The binder covers a broad, mostly helical surface on a HEAT repeat domain-containing protein from Acinetobacter, where nonpolar side chains lie among acidic and basic ones. The binder itself is a 65-residue miniprotein with three helices. All structures and binding effects described here are computed, and none is measured.

Target sequence: MIVDNQTTLAIFASRYLDTLSTQELIDWLDDINPEVRTLIARKLHCKGTREVFDLAKDWSTSIVCYQREIAAFLLGQLGCLSECKYPFQTESKTILIDLINDENSEVRVAAVAACGHLYREGLDSDLEALILGYSNDDCTEVRISIAVTLGNSSGSEKIRQVYANYLEDDEVAEWAEVGLEILEDRLNKS

Starting binder sequence: MPLRKVGRSSFSPLGYARRLIALAEENGLDPEKVRRPIIRAIFSGDPPLDPEDEVEFVEELRRAA

The two are predicted to dock like this:
């Protein structure tokens, strides 16, 4: 059992958050402390409820970039552990398309990854094409997010060329290796 | 001291992956052996959701290693 002070405090904080209603969590989500925002967003993201989706939709057009990033995170994961997984998948896709085009690179990172989570069994062709359009993004973190997320792609010749290029980029290569492994596993199982 | 700051990518699978790799490394696991299964779990599996799940996930990696 791993037990240190920071882990112990995080566990107590997490257990306290479990006593709060969904609305109480939503009301606290926009805390000034980013660690509080992270803990609460993690409690919210697997809930498949309308109020969490409505929050994420509202925050997806916020002028505050961390709110748009949290929106992408929520939309990609919303209801992932519930019995009816991803109850807002189609609506979330529409919003994530806008967030992939976001001016802020951290929002783009989150939105690309969110599409991978939302479509774990395979990206739609329009999402794949949009993500491919960012394959030469100036931000290394965006290219890393793409490298792993394309593991959920069709594995087309164009996708494989992107992977070949990424494998020669020292900053992206290790992530691209994992993305390519995911892709091969998926294609071999179908 | 407040909770350790999580980098900006903490709201994305990249942030989760880096944090779990760091947690495993702090607990003596070889990052070269755990990085791939952590990234796979986060991007194509069912990632841990809270700190207790994260501790259990790291212990599972230890047992598998």
């Amino acid at each position: 059992m791993i037990v240190d002070n920071q882990t112990t405090l995080a566990i107590f904080a997490s257990r306290y958050l479990d006593t709060l209603s969904t609305q109480e969590l939503i009301d606290w989500l926009d805390d000034i402390n980013p660690e509080v925002r992270t803990l609460i967003a993690r409690k919210l993201h697997c809930k498949g409820t309308r109020e969490v989706f409505d929050l994420a939709k509202d925050w997806s057009t916020s002028i505050v970039c961390y709110q748009r990033e949290i929106a992408a995170f929520l939309l990609g994961q919303l209801g992932c552990l519930s019995e009816c997984k991803y109850p807002f998948q189609t609506e979330s896709k529409t919003i994530l398309i806008d967030l992939i085009n976001d001016e802020n690179s951290e929002v783009r990172v989150a939105a690309v990854a969110a599409c991978g989570h939302l479509y774990r069994e395979g990206l739609d062709s329009d999402l794949e094409a949009l993500i491919l359009g960012y394959s030469n993004d100036d931000c290394t973190e965006v290219r890393i997010s793409i490298a792993v997320t394309l593991g959920n792609s069709s594995g087309s010749e164009k996708i494989r060329q992107v992977y070949a290029n990424y494998l020669e980029d020292d900053e992206v290569a290790e992530w691209a290796e994992v993305g390519l492994e995911i892709l091969e596993d998926r294609l071999n199982k179908s | 001291m407040p909770l350790r700051k999580v980098g900006r990518s903490s709201f994305s699978p990249l942030g989760y992956a880096r944090r779990l790799i760091a947690l495993a490394e702090e607990n003596g696991l070889d990052p070269e052996k755990v990085r791939r299964p952590i990234i796979r779990a986060i991007f194509s599996g069912d990632p841990p959701l809270d700190p207790e799940d994260e501790v259990e996930f790291v212990e599972e990696l230890r047992r598998a290693a």

Each candidate makes one or more swaps in the template, the best binder so far, and is compared with it. Swaps always name binder residues.

What does Ile39→Trp do in the binder's second helix, where the isoleucine rests against the target's Val148, Trp175 and Val178?

Result: Predicted binding is reduced, and the starting design remains the template. The tryptophan touches the target's Glu174, Trp175 and Val178 but misses Val148, and the binder's Leu14 and Arg18 lose contacts too. The large ring may fit poorly enough to disturb the neighbouring helix.

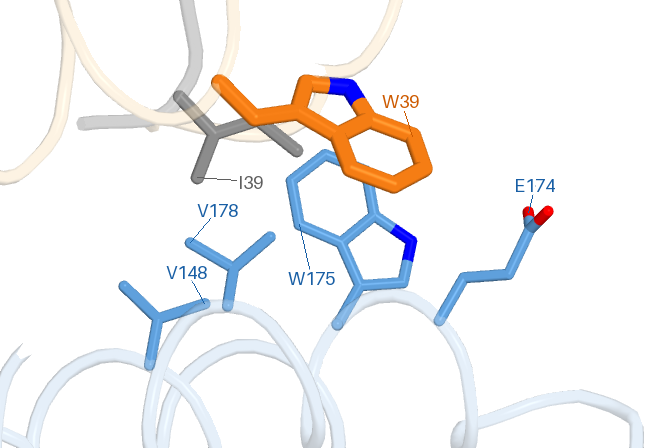
Ile39→Trp beside the target's Val148, Glu174, Trp175 and Val178, with the old side chain gray, the new one orange and target residues blue. Here and below, any dashes link polar atoms that lie close in one sampled model; the discussion ignores those that don't recur across predictions.

How do Arg36→Ile, Ile39→Glu and Glu54→Thr fare together? Arg36 forms salt bridges with the target's Glu177 and Glu181, Ile39 sits on the nonpolar patch around Trp175, and Glu54 pairs with the target's Arg42.

Result: The combination is predicted to be very harmful and is dropped. No reliable bound arrangement emerges, so the new contacts are unknown. Putting a charge on a nonpolar patch while removing salt bridges is plausibly costly, but no single swap can be blamed.

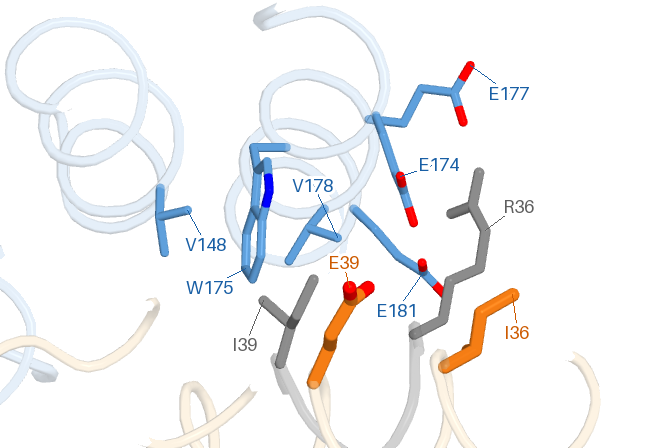
Ile39→Glu and Arg36→Ile with the target's Val148, Trp175, Glu177, Val178 and Glu181.

What about Glu54→Met alone, replacing the third-helix residue that pairs with the target's Arg42?

Result: Predicted binding is essentially unchanged, so the template stands. Methionine only grazes Arg42, while the binder's Leu23 and Asn27 pick up contacts at the target's N-terminus. The salt bridge appears dispensable, perhaps because water competes for both charges.

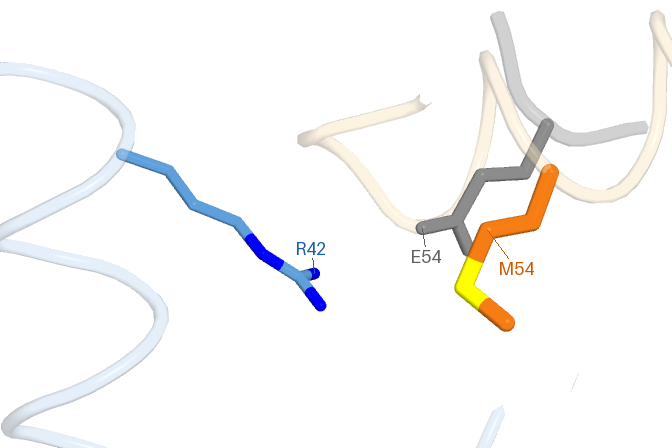
Glu54→Met beside the target's Arg42.

What follows from Leu14→Ala in the first helix, where leucine lies against the target's Val109, Ile144, Ser145 and Trp175?

Result: This candidate is predicted to bind more tightly and becomes the template. Of those partners, alanine keeps only Trp175, so added contact cannot account for the gain. Leucine may crowd the site, and alanine, which suits a helix well, may let the binder settle more comfortably.

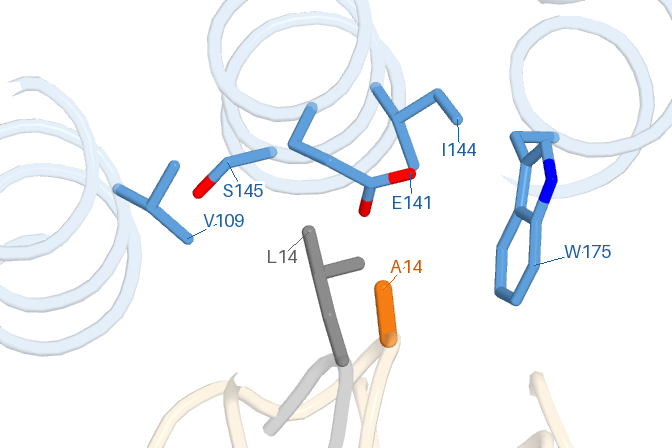
Leu14→Ala among the target's Val109, Glu141, Ile144, Ser145 and Trp175.

How does Arg36→Val fare, given the arginine's salt bridges to the target's Glu177 and Glu181?

Result: The swap is predicted to be harmless, though without benefit, and is not kept. Valine leans on the target's Val178, and this nonpolar contact may offset the lost charge pairs.

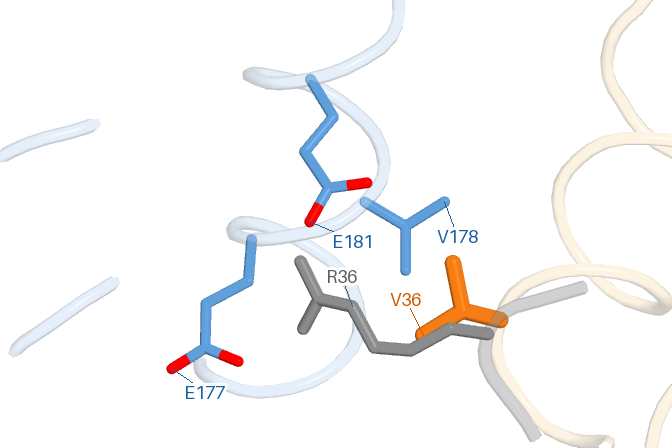
Arg36→Val with the target's Glu177, Val178 and Glu181.

What does Gly45→Pro do in the loop after the second helix, where glycine lies just within reach of the target's His117 and Arg120?

Result: The template stays, as predicted binding is about the same. Proline rests against Arg120, and the binder's nearby Asp46 and Leu49 gain contacts. The loop seems to accept a stiffer backbone without profiting from it.

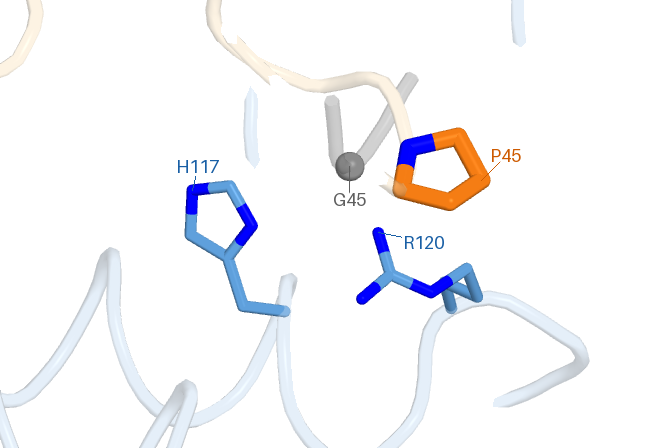
Gly45→Pro near the target's His117 and Arg120.

What happens with Glu52→Gln in the third helix? The glutamate touches the target's Ile11 and forms a salt bridge with its Arg15.

Result: Predicted binding is unchanged, and glutamate stays. Glutamine loses Ile11 but makes a hydrogen bond to Arg15, suggesting that a neutral polar partner serves this arginine about as well.

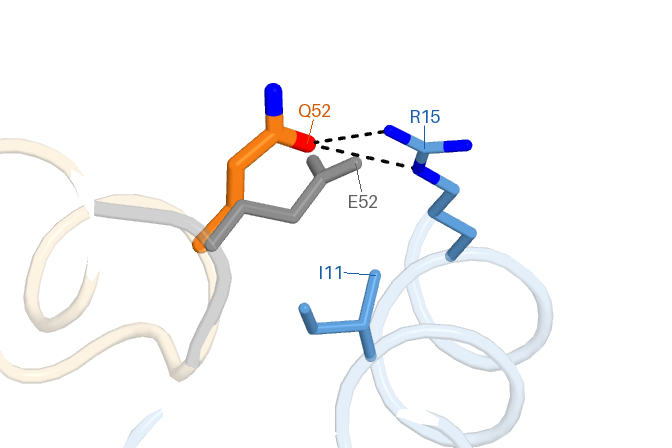
Glu52→Gln beside the target's Ile11 and Arg15.

And Arg35→His, at a second-helix residue that lies along the target's Glu174 and pairs with its charge?

Result: This swap is predicted to be neutral and is set aside. Histidine still lies against Glu174 and hydrogen-bonds to it, which apparently substitutes for the salt bridge.

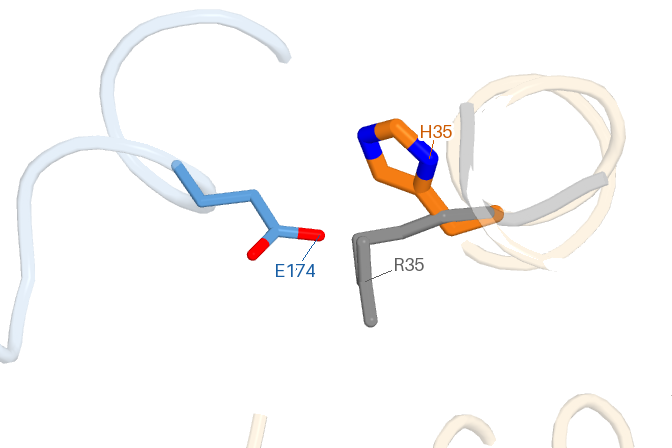
Arg35→His beside the target's Glu174.

What comes of Asp46→Lys, a charge reversal at a loop residue that now only brushes the target's Gln77 and Arg120?

Result: Predicted binding hardly moves, and the template is retained. Lysine finds no lasting partner on the target. The sign of the charge here seems to matter little.

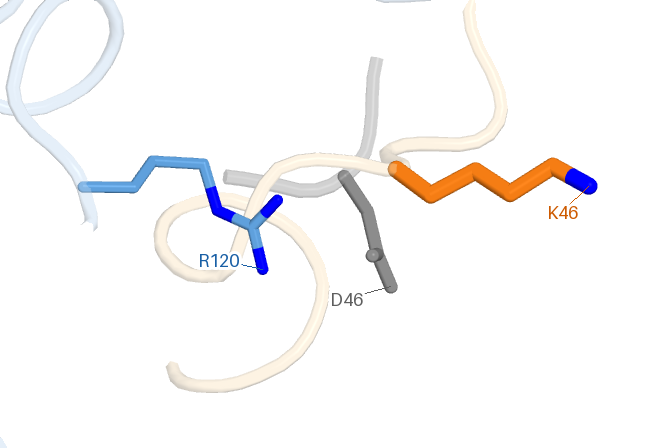
Asp46→Lys near the target's Arg120.

How does Pro48→Glu fare further along that loop, where proline sits against the target's Arg42 and Phe73?

Result: The candidate is predicted to bind about as tightly as the template, so proline remains. Glutamate keeps the Phe73 contact and forms a salt bridge with Arg42. That gain may be cancelled by a floppier loop or by the cost of stripping water from the charges.

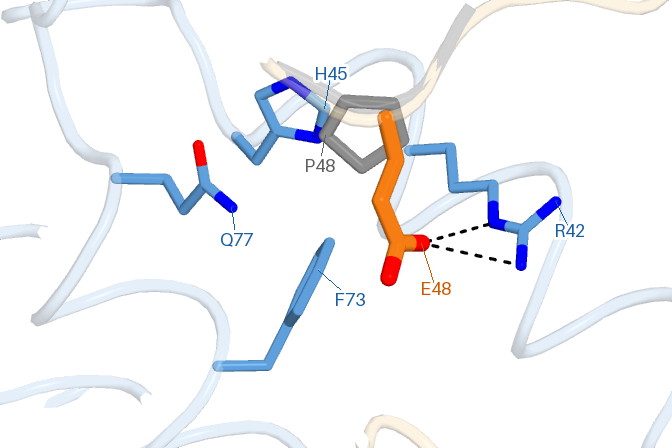
Pro48→Glu with the target's Arg42, His45, Phe73 and Gln77.

What does Asp46→Phe do, putting an aromatic ring where aspartate makes glancing contact with the target's Gln77 and Arg120?

Result: The swap is predicted to strengthen binding and joins Ala14 in the template. The ring itself only skims the target's His117. Elsewhere, the binder's Pro13 gains the target's Ser145, Val148 and Trp175, while the binder's Ala14, Tyr16 and Arg18 lose contacts. The benefit may come indirectly, from reseating the first helix. Removing the negative charge is unlikely to be enough, since lysine does that too.

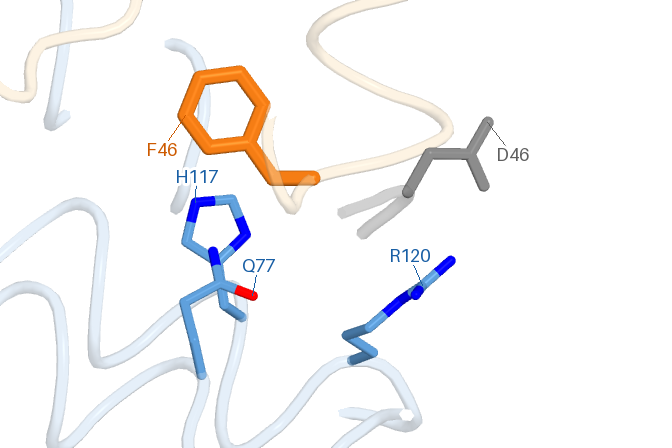
Asp46→Phe with the target's Gln77, His117 and Arg120.

What about Gly45→His next door, where glycine has only slight contact with the target's Arg120?

Result: Predicted binding is sharply reduced, and glycine stays. Histidine lies against the target's His117 and Arg120 and hydrogen-bonds to both, reaching His117 through its backbone. These contacts look favorable and do not explain the loss.

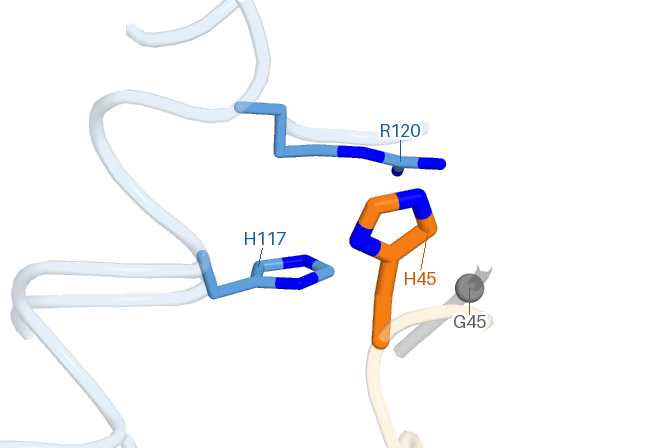
Gly45→His beside the target's His117 and Arg120.

What follows from Leu3→Tyr near the binder's N-terminus, where leucine just reaches the target's Gln6, Asn33 and Glu35?

Result: The swap is predicted to be harmless but no help, and is not adopted. Tyrosine merely grazes Gln6, so this position probably contributes little to the interface.

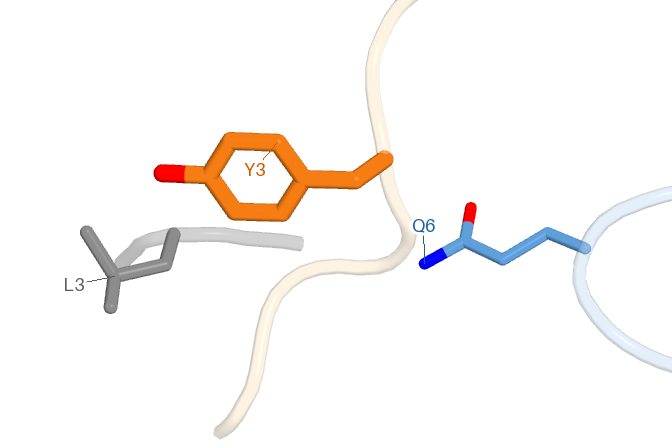
Leu3→Tyr near the target's Gln6, with the old binder laid onto the new pose.

How do Arg4→Tyr, Arg8→Gln and Arg36→Tyr fare together? Arg4 touches the target's Gln6, Arg8 has no stable partner, and Arg36 pairs with the target's Glu177 and Glu181 while touching Val178.

Result: This candidate is predicted to bind much more weakly and is discarded. Tyr4 lies against the target's Ala10, Glu35 and Leu39, Gln8 remains unengaged, and Tyr36 touches Val178 and hydrogen-bonds to Glu181. The binder's Pro13 and Ile42 lose the target's Trp175, and its Phe43 loses Ala147. Disturbed central packing or the loss of positive charge against an acidic target could be responsible, but the swaps' effects cannot be separated.

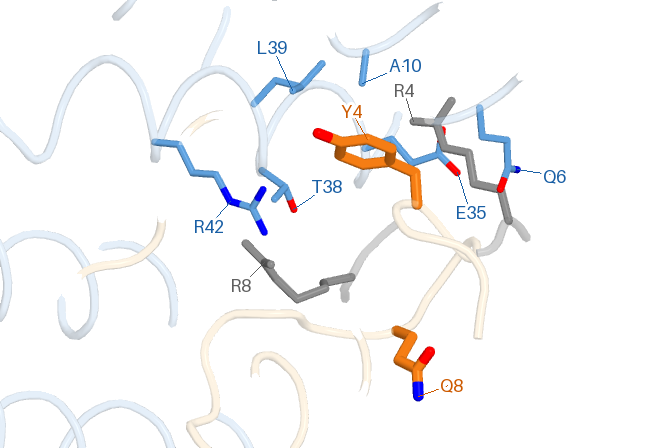
Arg4→Tyr and Arg8→Gln with the target's Gln6, Ala10, Glu35, Thr38, Leu39 and Arg42, the old binder laid onto the new pose.

What does Arg4→Glu do by itself, at the residue that touches the target's Gln6?

Result: Predicted binding is unchanged, leaving the template as it is. Glutamate makes no lasting contact with the target. Losing this arginine is therefore unlikely, alone, to explain the previous result.

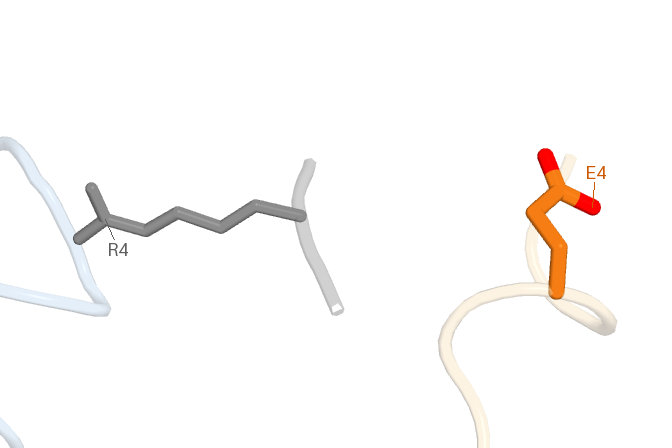
Arg4→Glu, with the old binder laid onto the new pose and no target residue close enough to draw.

What comes of combining Asn27→Met, Ile39→Leu and Gly45→His? Asn27, in the first helix, brushes the target's Ile2; Ile39 rests on its Glu174, Trp175 and Val178; and Gly45 just reaches its Arg120.

Result: Predicted binding is improved, and all three swaps enter the template. Met27 lies against the target's Met1 and Val3, and Leu39 keeps the isoleucine's partners. The binder's His45 now nestles against the target's Gly116, His117 and Val148, with hydrogen bonds to Asn152 and the backbone of Val148, and its backbone still bonds to His117. Because histidine alone is predicted to be very harmful, its effect seems to depend on the other swaps, which may allow this different seating. None can be credited individually.

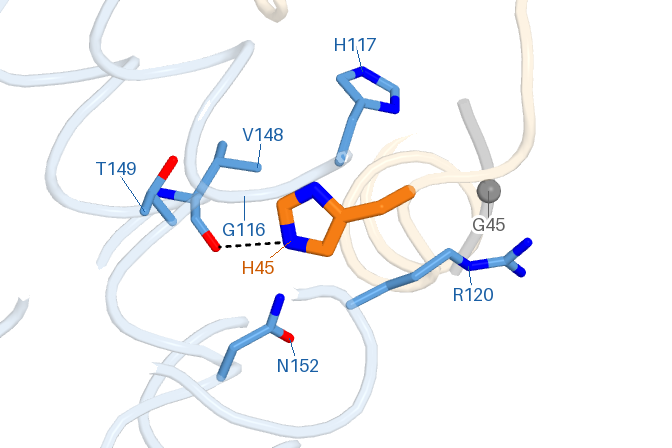
Gly45→His among the target's Gly116, His117, Arg120, Val148, Thr149 and Asn152.

What does Phe11→Tyr do in the loop before the first helix, where the ring sits among the target's Thr38, Ala41, Glu69, Ile70 and Phe73?

Result: The added hydroxyl is predicted to be harmless, with no gain, so phenylalanine stays. Tyrosine hydrogen-bonds to Thr38 but loses Ala41, and the binder's Ser9 loses its hydrogen bond to Glu69. These changes may roughly cancel.

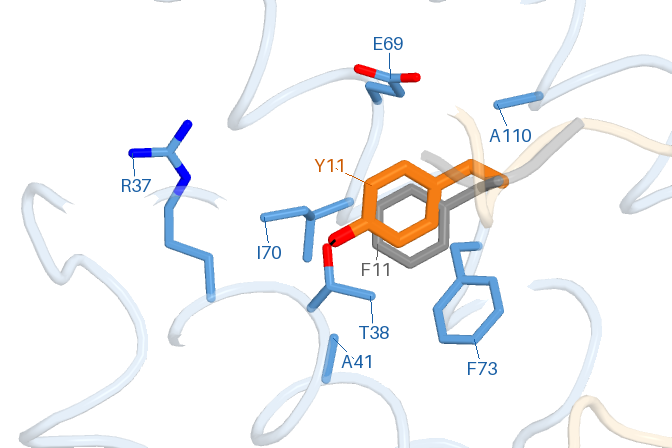
Phe11→Tyr with the target's Arg37, Thr38, Ala41, Glu69, Ile70, Phe73 and Ala110.

The best design overall carries Leu14→Ala, Asn27→Met, Ile39→Leu, Gly45→His and Asp46→Phe. It is predicted to bind far more tightly than the starting design, and its interface is modelled with confidence.

Final binder sequence: MPLRKVGRSSFSPAGYARRLIALAEEMGLDPEKVRRPILRAIFSHFPPLDPEDEVEFVEELRRAA

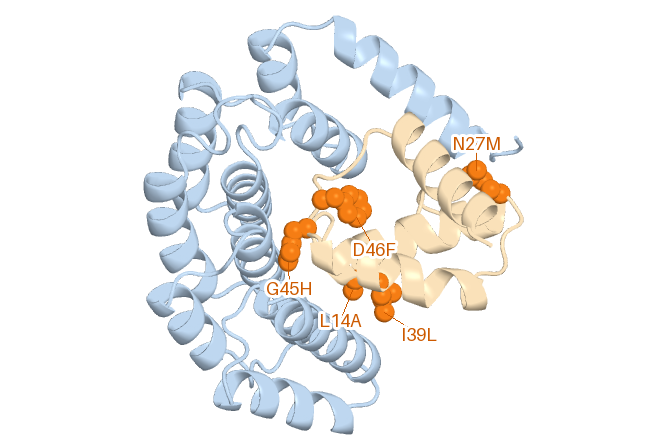
The whole final complex, with the target pale blue, the binder pale orange and side chains that differ from the start as orange spheres.

For this target, the predictions favor close nonpolar packing around its Val148, Trp175 and Val178. The binder supplies this with Pro13, Ala17, Ile42, a widely engaged Phe43 and a medium-sized aliphatic side chain at 39, although only 39 among these is varied here. Position 14 does better with a small residue. An aromatic ring at 11, phenylalanine or tyrosine, covers a second patch around the target's Ile70 and Phe73.

In the binder's loop, the predictions favor phenylalanine at 46, despite its scant direct contact. They favor histidine at 45 only in company with Met27, which covers the target's N-terminus, and Leu39.

The binder's Arg35, Arg36 and Arg40 complement the target's acidic stretch from Glu174 to Asp185. Still, salt bridges from binder positions 35, 36, 52 and 54 can each be given up with little predicted cost, and adding one at 48 brings no gain. The predictions argue against tryptophan at 39, against histidine at 45 on its own and, less certainly, against a charge at 39 or removing several arginines at once. Throughout, they appear to reward a good fit more than extra contacts.